Tuning a minibinder against a SnoaL-like protein

The target is a bacterial SnoaL-like domain-containing protein.

Target sequence: MTHQEKIDLLKKFAQAFNNHDIDTLMDCMTDDCIYDASSGAFEFGTRFEGQQAVRESFLGIFKVFPDAQWNNDIHFVDGNRGASQWYFTGTLEDGKKVEVNGNDLFHFKDGKIYIKDSYRKNRV

Starting binder sequence: SEEERLIEFARKAPDEFIEYISRKIQERNGDDDDSFSVFSLLELIDEVGKVDPALKRRLLYFFFGR

Predicted starting complex, target first:
Amino acid sequence: MTHQEKIDLLKKFAQAFNNHDIDTLMDCMTDDCIYDASSGAFEFGTRFEGQQAVRESFLGIFKVFPDAQWNNDIHFVDGNRGASQWYFTGTLEDGKKVEVNGNDLFHFKDGKIYIKDSYRKNRV
Amino acid sequence: SEEERLIEFARKAPDEFIEYISRKIQERNGDDDDSFSVFSLLELIDEVGKVDPALKRRLLYFFFGR
Repeated sequence: MTHQEKIDLLKKFAQAFNNHDIDTLMDCMTDDCIYDASSGAFEFGTRFEGQQAVRESFLGIFKVFPDAQWNNDIHFVDGNRGASQWYFTGTLEDGKKVEVNGNDLFHFKDGKIYIKDSYRKNRV
Repeated sequence: SEEERLIEFARKAPDEFIEYISRKIQERNGDDDDSFSVFSLLELIDEVGKVDPALKRRLLYFFFGR
């Protein structure tokens, strides 16, 4: 993949998140994909491995935040790595609003996203 | 029941509960057998919310509040 093709893939992936388009999201990722969520009991957060587990984790986000948006996304690429920065907004079922800056670090493989490694600011 | 015990666990020791569930999700590595799934977690959090709404919000934010 060229540098621009990697940028275009990250933009497509971000757009799929903002549209809650699970099929496009999973099509952007490898068969052996890894998603490390930004929180969990381990140094990597919570790790989901493979298409099924990663799909379920993303669907869980859309269920919890039906209006979830990753706003003002910008993307960077350097070799086989990438990054996206965004401003997450979402509303819980009880009306509580979540607004937080975050970012993702990516590994590319076979023309797709292999690892999505997520980080967000911890608002107390 | 098992569900009732897990709800009590979550209420008595929420940090330990989070660690336990995180390990159970990690042990699955995408397996849908008798292991703990994201959808099972959401169902449990809904049941927690029936008796402890504030804890439900904390658990949802922790596991899904990217």

All structures and binding outcomes here are computed predictions, not measurements.

1. Q: Is swapping binder Lys56 to Asp predicted to strengthen or weaken binding? A: It is predicted to weaken it. Lys56, in helix 4, forms a salt bridge with target Glu93. The mutant cannot be placed reliably on the target, so its contacts are unknown, but losing that attraction is a plausible cause. The starting design remains the current lead.

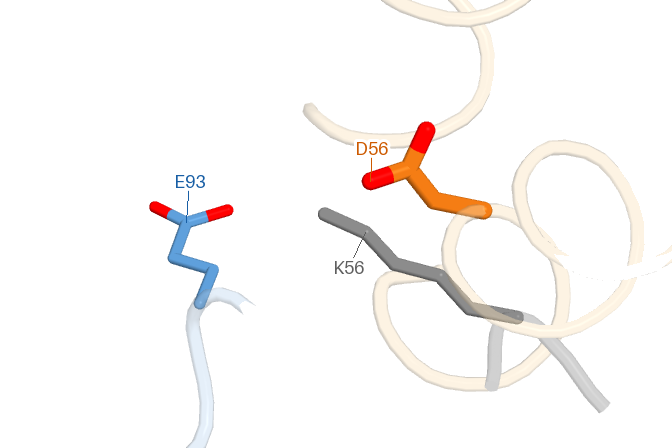
Binder Lys56 to Asp beside target Glu93, with the old side chain in gray, the new one in orange and the target in blue. The close-ups each come from a single predicted structure, whose polar contacts are dashed; the text counts only contacts that most of the models share.

2. Q: Does Ile25 to Val, in the binder's helix 2, help or harm predicted binding? A: Neither, really. Both side chains rest against target Phe48, and binder Ser22 picks up a contact with target Gly40. Valine is shorter but still branched and nonpolar, which seems to suffice. The swap is not kept.

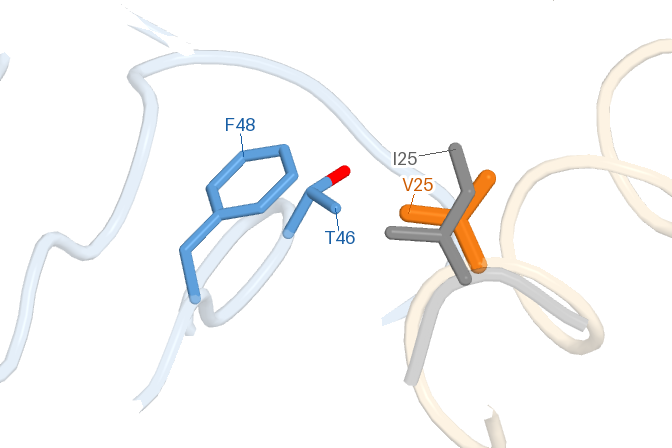
Binder Ile25 to Val, with target Thr46 and Phe48.

3. Q: Consider binder Gln26 to Lys, also in helix 2. Does it raise, lower or preserve predicted binding? A: It roughly preserves it. Glutamine touches target Phe44 and hydrogen-bonds to the backbone of target Arg47. Lysine gives up that bond but lies against target Phe42 and Phe44, while binder Ile25 reaches target Thr46. Gains and losses may cancel, and the current lead stands.

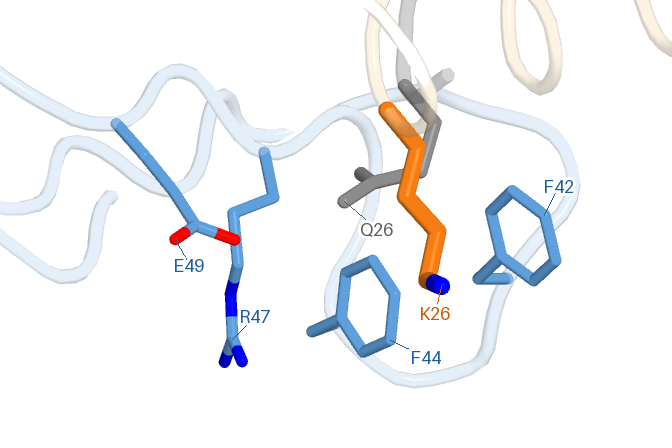
Binder Gln26 to Lys, with target Phe42, Phe44, Arg47 and Glu49.

4. Q: How does predicted binding shift, if at all, with Arg66 to Pro at the binder's C-terminus? A: It shifts sharply upward. Arginine offers only a backbone hydrogen bond to target Arg120. Proline keeps it, adds another to target Ser38, and nestles against target Trp86, Phe88 and Arg120. A compact, rigid, nonpolar ring seems to suit this aromatic pocket. Elsewhere, gains include a hydrogen bond from binder Ser22 to the backbone of target Ala41, though binder Phe62 loses its backbone bond to target Ser39. This mutant becomes the current lead.

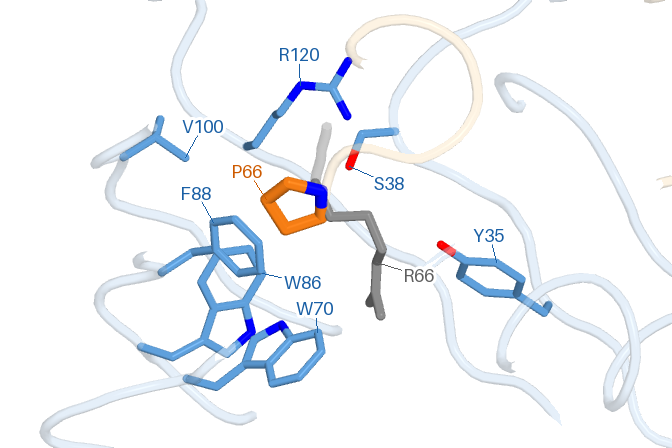
Binder Arg66 to Pro, with target residues including Ser38, Trp86, Phe88 and Arg120.

5. Q: Is the mutant with binder Pro66 to Glu expected to bind worse? A: Yes, far worse. Glutamate hydrogen-bonds to target Tyr35 and Ser38 and forms a salt bridge with target Arg120, but it abandons proline's contacts with target Trp86 and Phe88. Binder Tyr61 also loses packing and a hydrogen bond to that arginine. The new polar bonds probably cannot repay the cost of burying a charge. Pro66 stays.

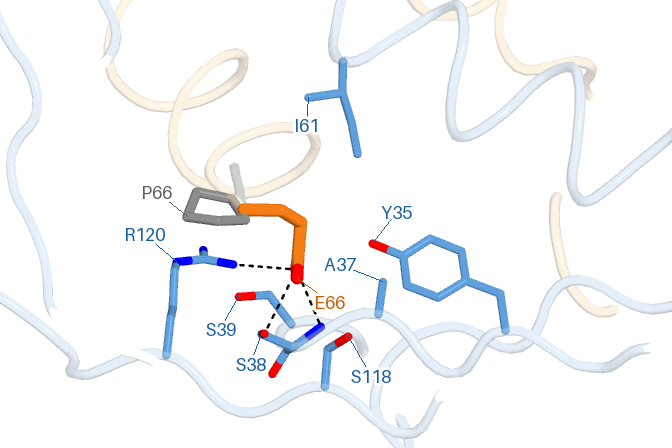
Binder Pro66 to Glu, with target residues including Tyr35, Ser38 and Arg120.

6. Q: How should a mutant combining binder Ser22 to Val, Ser37 to Arg and Pro66 to Glu rank against the current lead? A: Far below it in predicted binding. In the lead, Ser22 in helix 2 bonds to the backbone of target Ala41, loop residue Ser37 grazes target Glu56, and Pro66 occupies the aromatic pocket. No dependable complex emerges for the mutant. Glu66 is damaging alone and may be explanation enough, so the other swaps cannot be judged. None is kept.

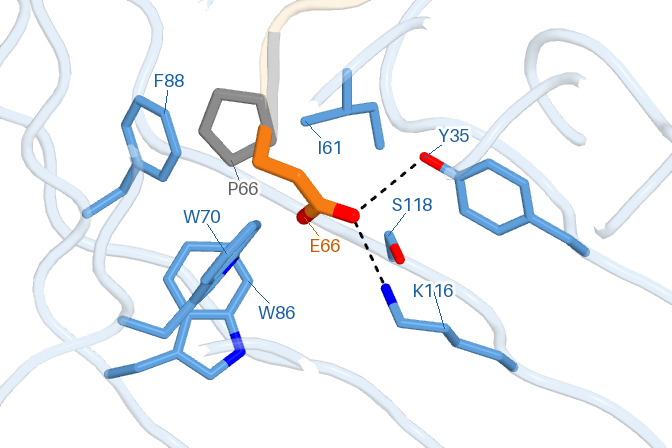
Binder Pro66 to Glu, with target residues including Tyr35, Trp70, Trp86 and Phe88.

7. Q: Is binder Arg57 to Asp, in helix 4, predicted to strengthen or weaken binding? A: Neither; predicted binding stays about the same. Arginine touches target Leu92 and Lys96 and forms a salt bridge with target Asp94. Aspartate still touches the leucine and now faces a like charge in Asp94, but it pairs with the lysine instead. This patch of the target offers both charges, which may explain the tolerance. The current lead keeps Arg57.

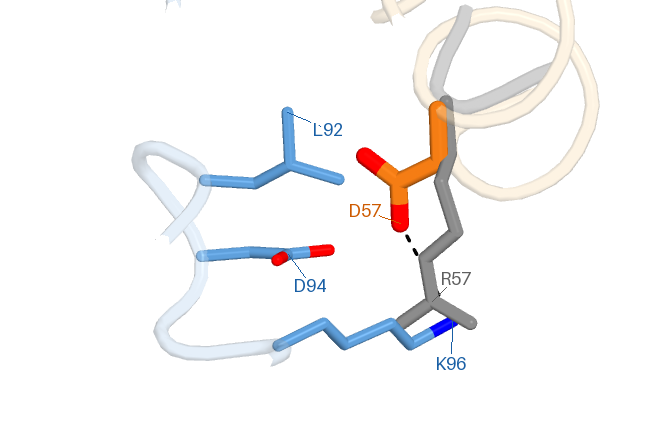
Binder Arg57 to Asp, with target Leu92, Asp94 and Lys96.

8. Q: Plainly put, does binder Pro66 to Phe help or harm? A: It harms predicted binding greatly. Phenylalanine still meets target Trp86 and Phe88 and reaches further residues, including target Phe65, Trp70 and Val100. However, its backbone bond to target Arg120 is gone, and binder Glu19 and Ser22 both let go of target Ala41. The larger ring may fill the pocket at the price of unseating helix 2, so more contact at one position need not mean a better interface. Pro66 stays.

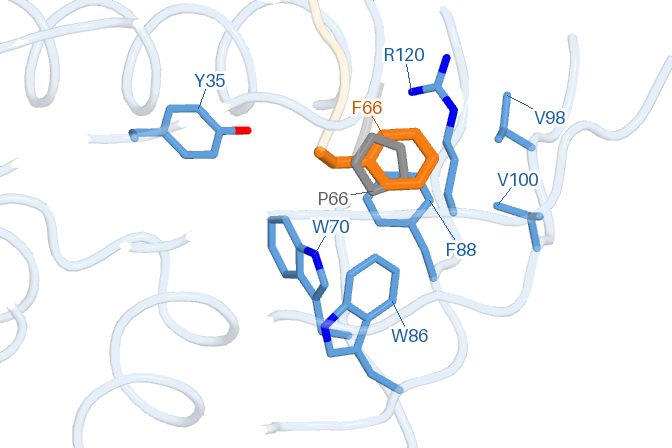
Binder Pro66 to Phe, with target residues including Trp70, Trp86, Phe88 and Val100.

9. Q: Consider binder Leu60 to Pro, in helix 4. Does it raise, lower or preserve predicted binding? A: It lowers it. Leucine spans target Val64 and Leu92, whereas proline reaches only Val64, and binder Arg57 also slips off target Leu92. New contacts elsewhere apparently do not make up for this. Proline also lacks the backbone NH that a helix uses for hydrogen bonding. The swap is dropped.

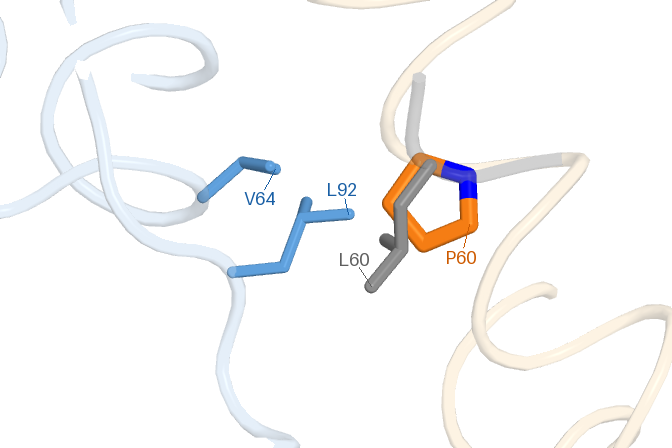
Binder Leu60 to Pro, with target Val64 and Leu92.

10. Q: How does predicted binding shift, if at all, with binder Phe64 to Leu? A: It doesn't shift appreciably. Either side chain at this helix 4 position sits against target Gly60 and Val64, suggesting that the surface needs nonpolar cover but not necessarily an aromatic ring. The current lead keeps Phe64.

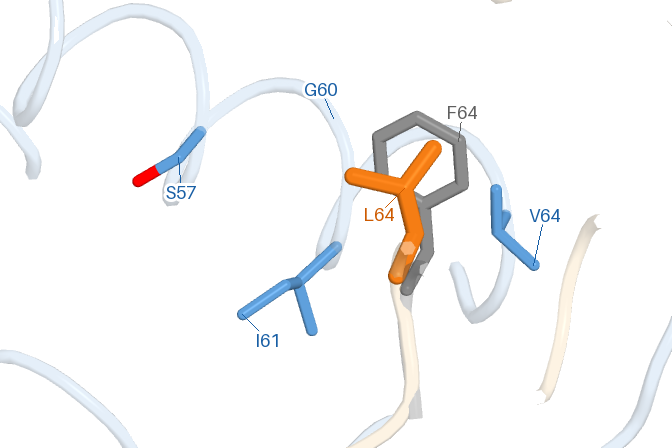
Binder Phe64 to Leu, with target Ser57, Gly60, Ile61 and Val64.

11. Q: Is the mutant with binder Tyr61 to Gln, Phe62 to Gln and Phe64 to Ile, all in helix 4, expected to bind worse? A: Yes, far worse. Tyr61 leans on target Val98 and Arg120 and hydrogen-bonds to the latter through both side chain and backbone, while Gln61 keeps only the backbone bond. Phe62 covers target Ser39 and Gly40, which Gln62 merely brushes, and its backbone bond to target Arg120 disappears. Ile64 holds on to target Val64 but trades target Gly60 for Ile61. Lost aromatic packing is a likely cause, though no single swap can be blamed. All are discarded.

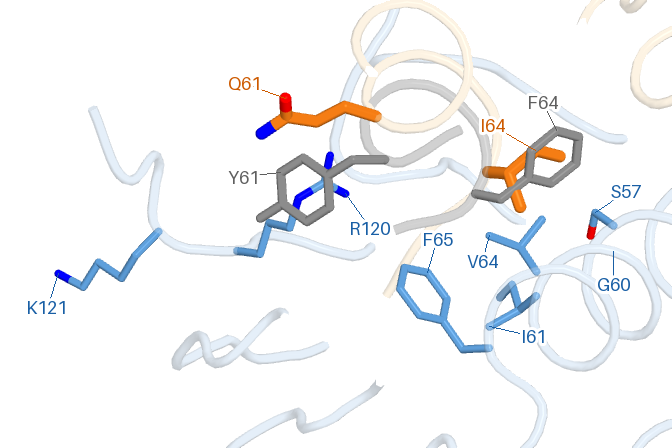
Binder Phe64 to Ile and Tyr61 to Gln, with target residues including Gly60, Ile61, Val64 and Arg120.

12. Q: Where does a mutant with binder Arg28 to Phe, Val38 to Tyr and Leu60 to Phe rank against the current lead? A: Below it in predicted binding. Loop residue Arg28 skims target Ala53 and Glu56, and Phe28 finds no lasting partner. In helix 3, Tyr38 meets target Phe48, Glu56 and Ser57, just as valine does. Phe60 keeps target Val64 but loses target Leu92, and binder Ser22 loses its bond to target Ala41. The added bulk seems to buy nothing, although the individual effects cannot be separated. The current lead is unchanged.

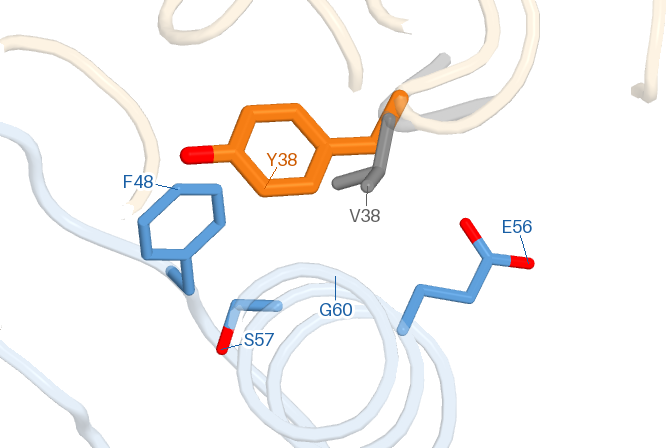
Binder Val38 to Tyr, with target Phe48, Glu56, Ser57 and Gly60.

13. Q: Is binder Lys56 to Leu predicted to strengthen or weaken binding? A: It is predicted to weaken it. The salt bridge to target Glu93 gives way to a glancing contact. Binder Ser22 also loses its bond to target Ala41, and binder Phe39 leaves target Glu56. Since an acidic and a nonpolar replacement both fare worse, the positive charge probably matters here. Lys56 stays.

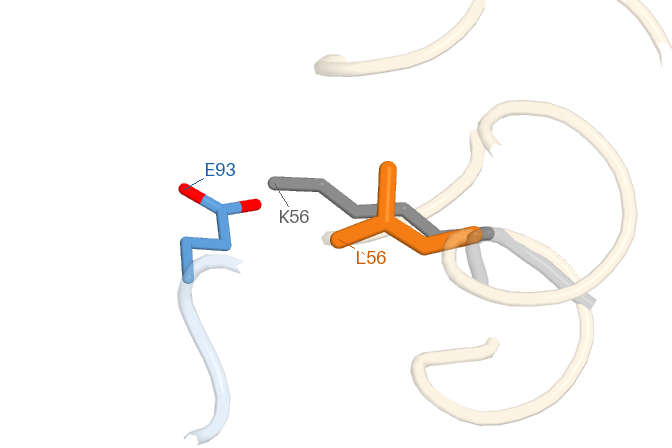
Binder Lys56 to Leu, with target Glu93.

14. Q: Does binder Gln26 to Leu help or harm predicted binding? A: It helps. In the current lead, glutamine lies against target Phe42, Phe44 and Arg47 and bonds to the arginine's backbone. Leucine keeps the same neighbours without that bond, and its nonpolar side chain is probably a better match for the aromatic rings than glutamine or lysine. Binder Arg28 also gains a salt bridge, and binder Val38 a backbone hydrogen bond, both to target Glu56. Leu26 joins Pro66 in the new current lead.

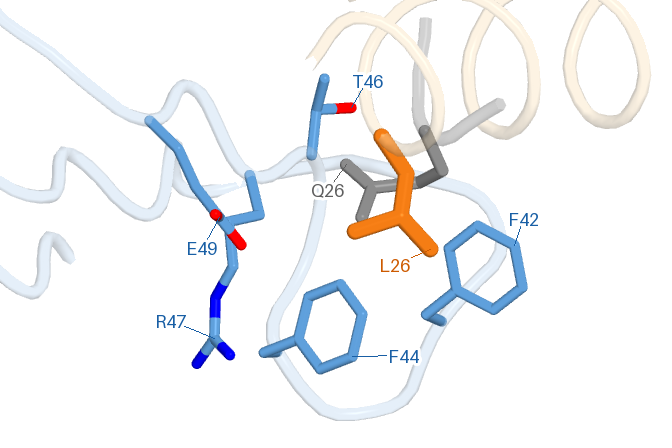
Binder Gln26 to Leu, with target residues including Phe42, Phe44 and Arg47.

15. Q: Consider binder Ile25 to Arg. Does it raise, lower or preserve predicted binding? A: It lowers it steeply. Isoleucine fits against target Thr46 and Phe48, but arginine retains only Phe48. Along the same helix, binder Glu19 loses target Ala41, and binder Ser22 loses both its bond to that alanine and its contact with target Phe42. This position tolerates valine, so a long, charged side chain may be prying helix 2 away. Ile25 stays.

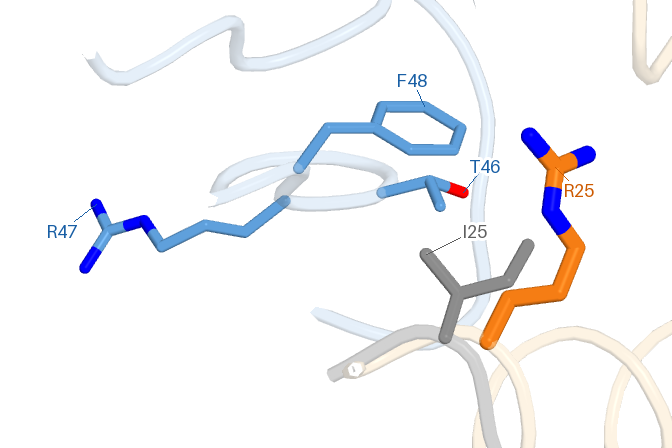
Binder Ile25 to Arg, with target Thr46, Arg47 and Phe48.

16. Q: Which way does predicted binding move, if at all, with binder Ser22 to Tyr? A: It moves far downward. Serine tucks against target Ala41 and Phe42 and bonds to the alanine's backbone. Tyrosine bonds to the backbone of target Ser39 instead and spreads over target Ser39, Gly40, Ala41 and Thr46. Meanwhile binder Arg28 leaves target Ala53, and binder Val38 loses its bond to target Glu56. The ring may be too large for such a close approach to the target's loop. The swap is not kept.

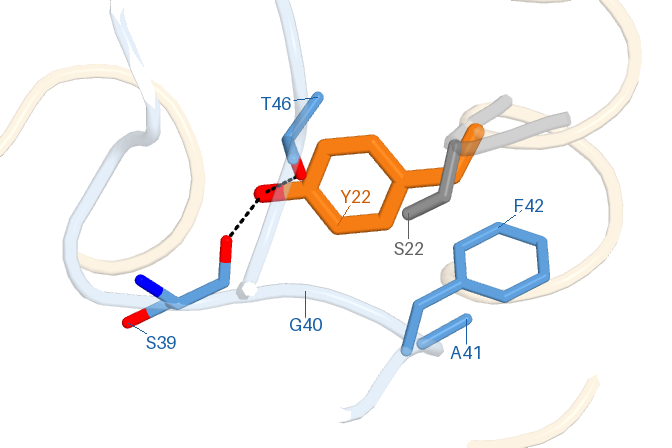
Binder Ser22 to Tyr, with target Ser39, Gly40, Ala41, Phe42 and Thr46.

17. Q: Is the mutant with binder Arg28 to Met, Asn29 to Tyr and Phe62 to Val expected to bind worse? A: No, better. Met28 stays on target Ala53 but gives up arginine's salt bridge to target Glu56. Next to it in the loop, Asn29 has no consistent partner, whereas Tyr29 lies across target Gln52, Ala53 and Glu56 and hydrogen-bonds to the glutamate. Val62 exchanges packing against target Ser39 and Gly40, and a backbone bond to target Arg120, for a backbone bond to target Ser39. The tyrosine's new footing is a tempting explanation, but no mutant isolates it. All three swaps enter the current lead.

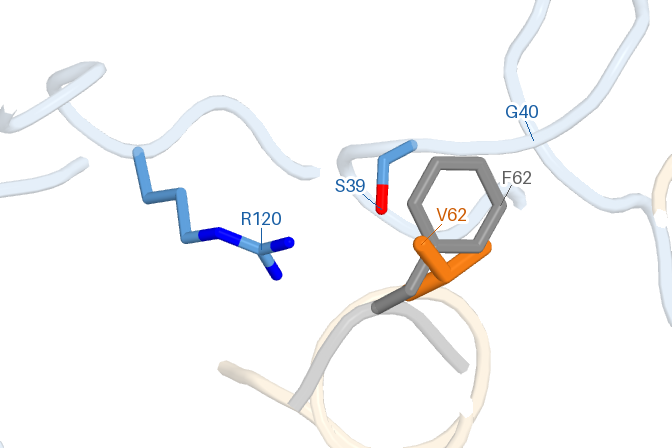
Binder Phe62 to Val, with target Ser39, Gly40 and Arg120.

18. Q: How does binder Ser22 to Tyr rank when made in this updated lead? A: Far below the lead in predicted binding. Tyrosine now reaches target Phe42, Phe44, Thr46 and Arg47, but serine's bond to the backbone of target Ala41 is lost. Despite some gains nearby, binder Arg23, Ile25 and Leu26 lose their contacts with target Phe42, Thr46 and Arg47, respectively. The ring appears to displace its own neighbours, which again suggests too little room. Ser22 stays.

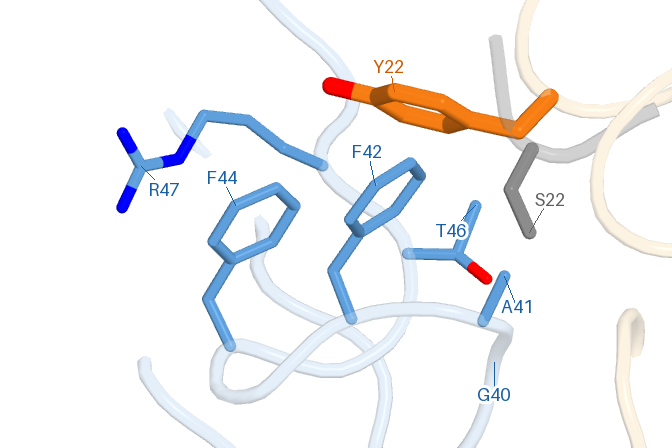
Binder Ser22 to Tyr, with target residues including Ala41, Phe42, Phe44, Thr46 and Arg47.

The best design overall is mutant 17, which carries Gln26 to Leu, Arg28 to Met, Asn29 to Tyr, Phe62 to Val and Arg66 to Pro. It is predicted to bind far better than the starting design, and its interface is modelled with confidence.

Final binder sequence: SEEERLIEFARKAPDEFIEYISRKILEMYGDDDDSFSVFSLLELIDEVGKVDPALKRRLLYVFFGP

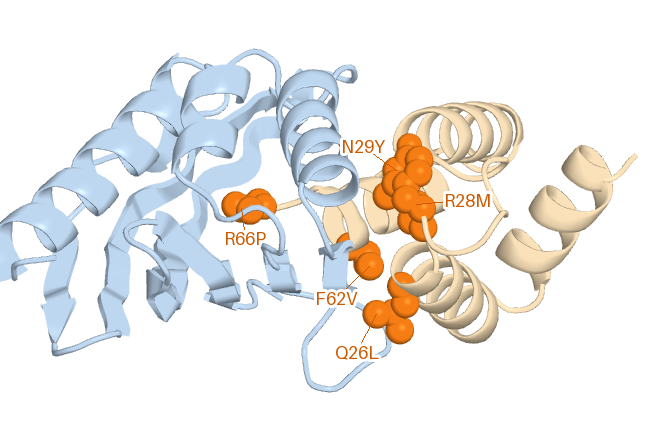
The whole final complex, with the target in pale blue, the binder in pale orange and the side chains that differ from the start as orange spheres.

So what does this target want from a binder? Above all, the predictions favor proline at binder position 66, its ring against target Trp86 and Phe88 and its backbone bonded to target Ser38 and Arg120. Along binder helix 2, they favor a small serine at 22 that bonds to target Ala41, a branched nonpolar residue at 25 against target Phe48, and leucine at 26 beside target Phe42 and Phe44.

In binder helix 4, the predictions favor a positive charge at 56 for target Glu93, leucine at 60, and phenylalanine or leucine at 64 over target Val64, while position 57 accepts either charge. Binder Met28, Tyr29 and Val62 are favored as a set. Binder Tyr61 against target Arg120 looks worth keeping, although it is never changed alone.

The predictions argue against a charged or large aromatic side chain at binder position 66, tyrosine at 22, arginine at 25, proline at 60 and loss of the charge at 56. A swap that adds contacts of its own can still lower predicted binding, so always check what the rest of the interface gives up.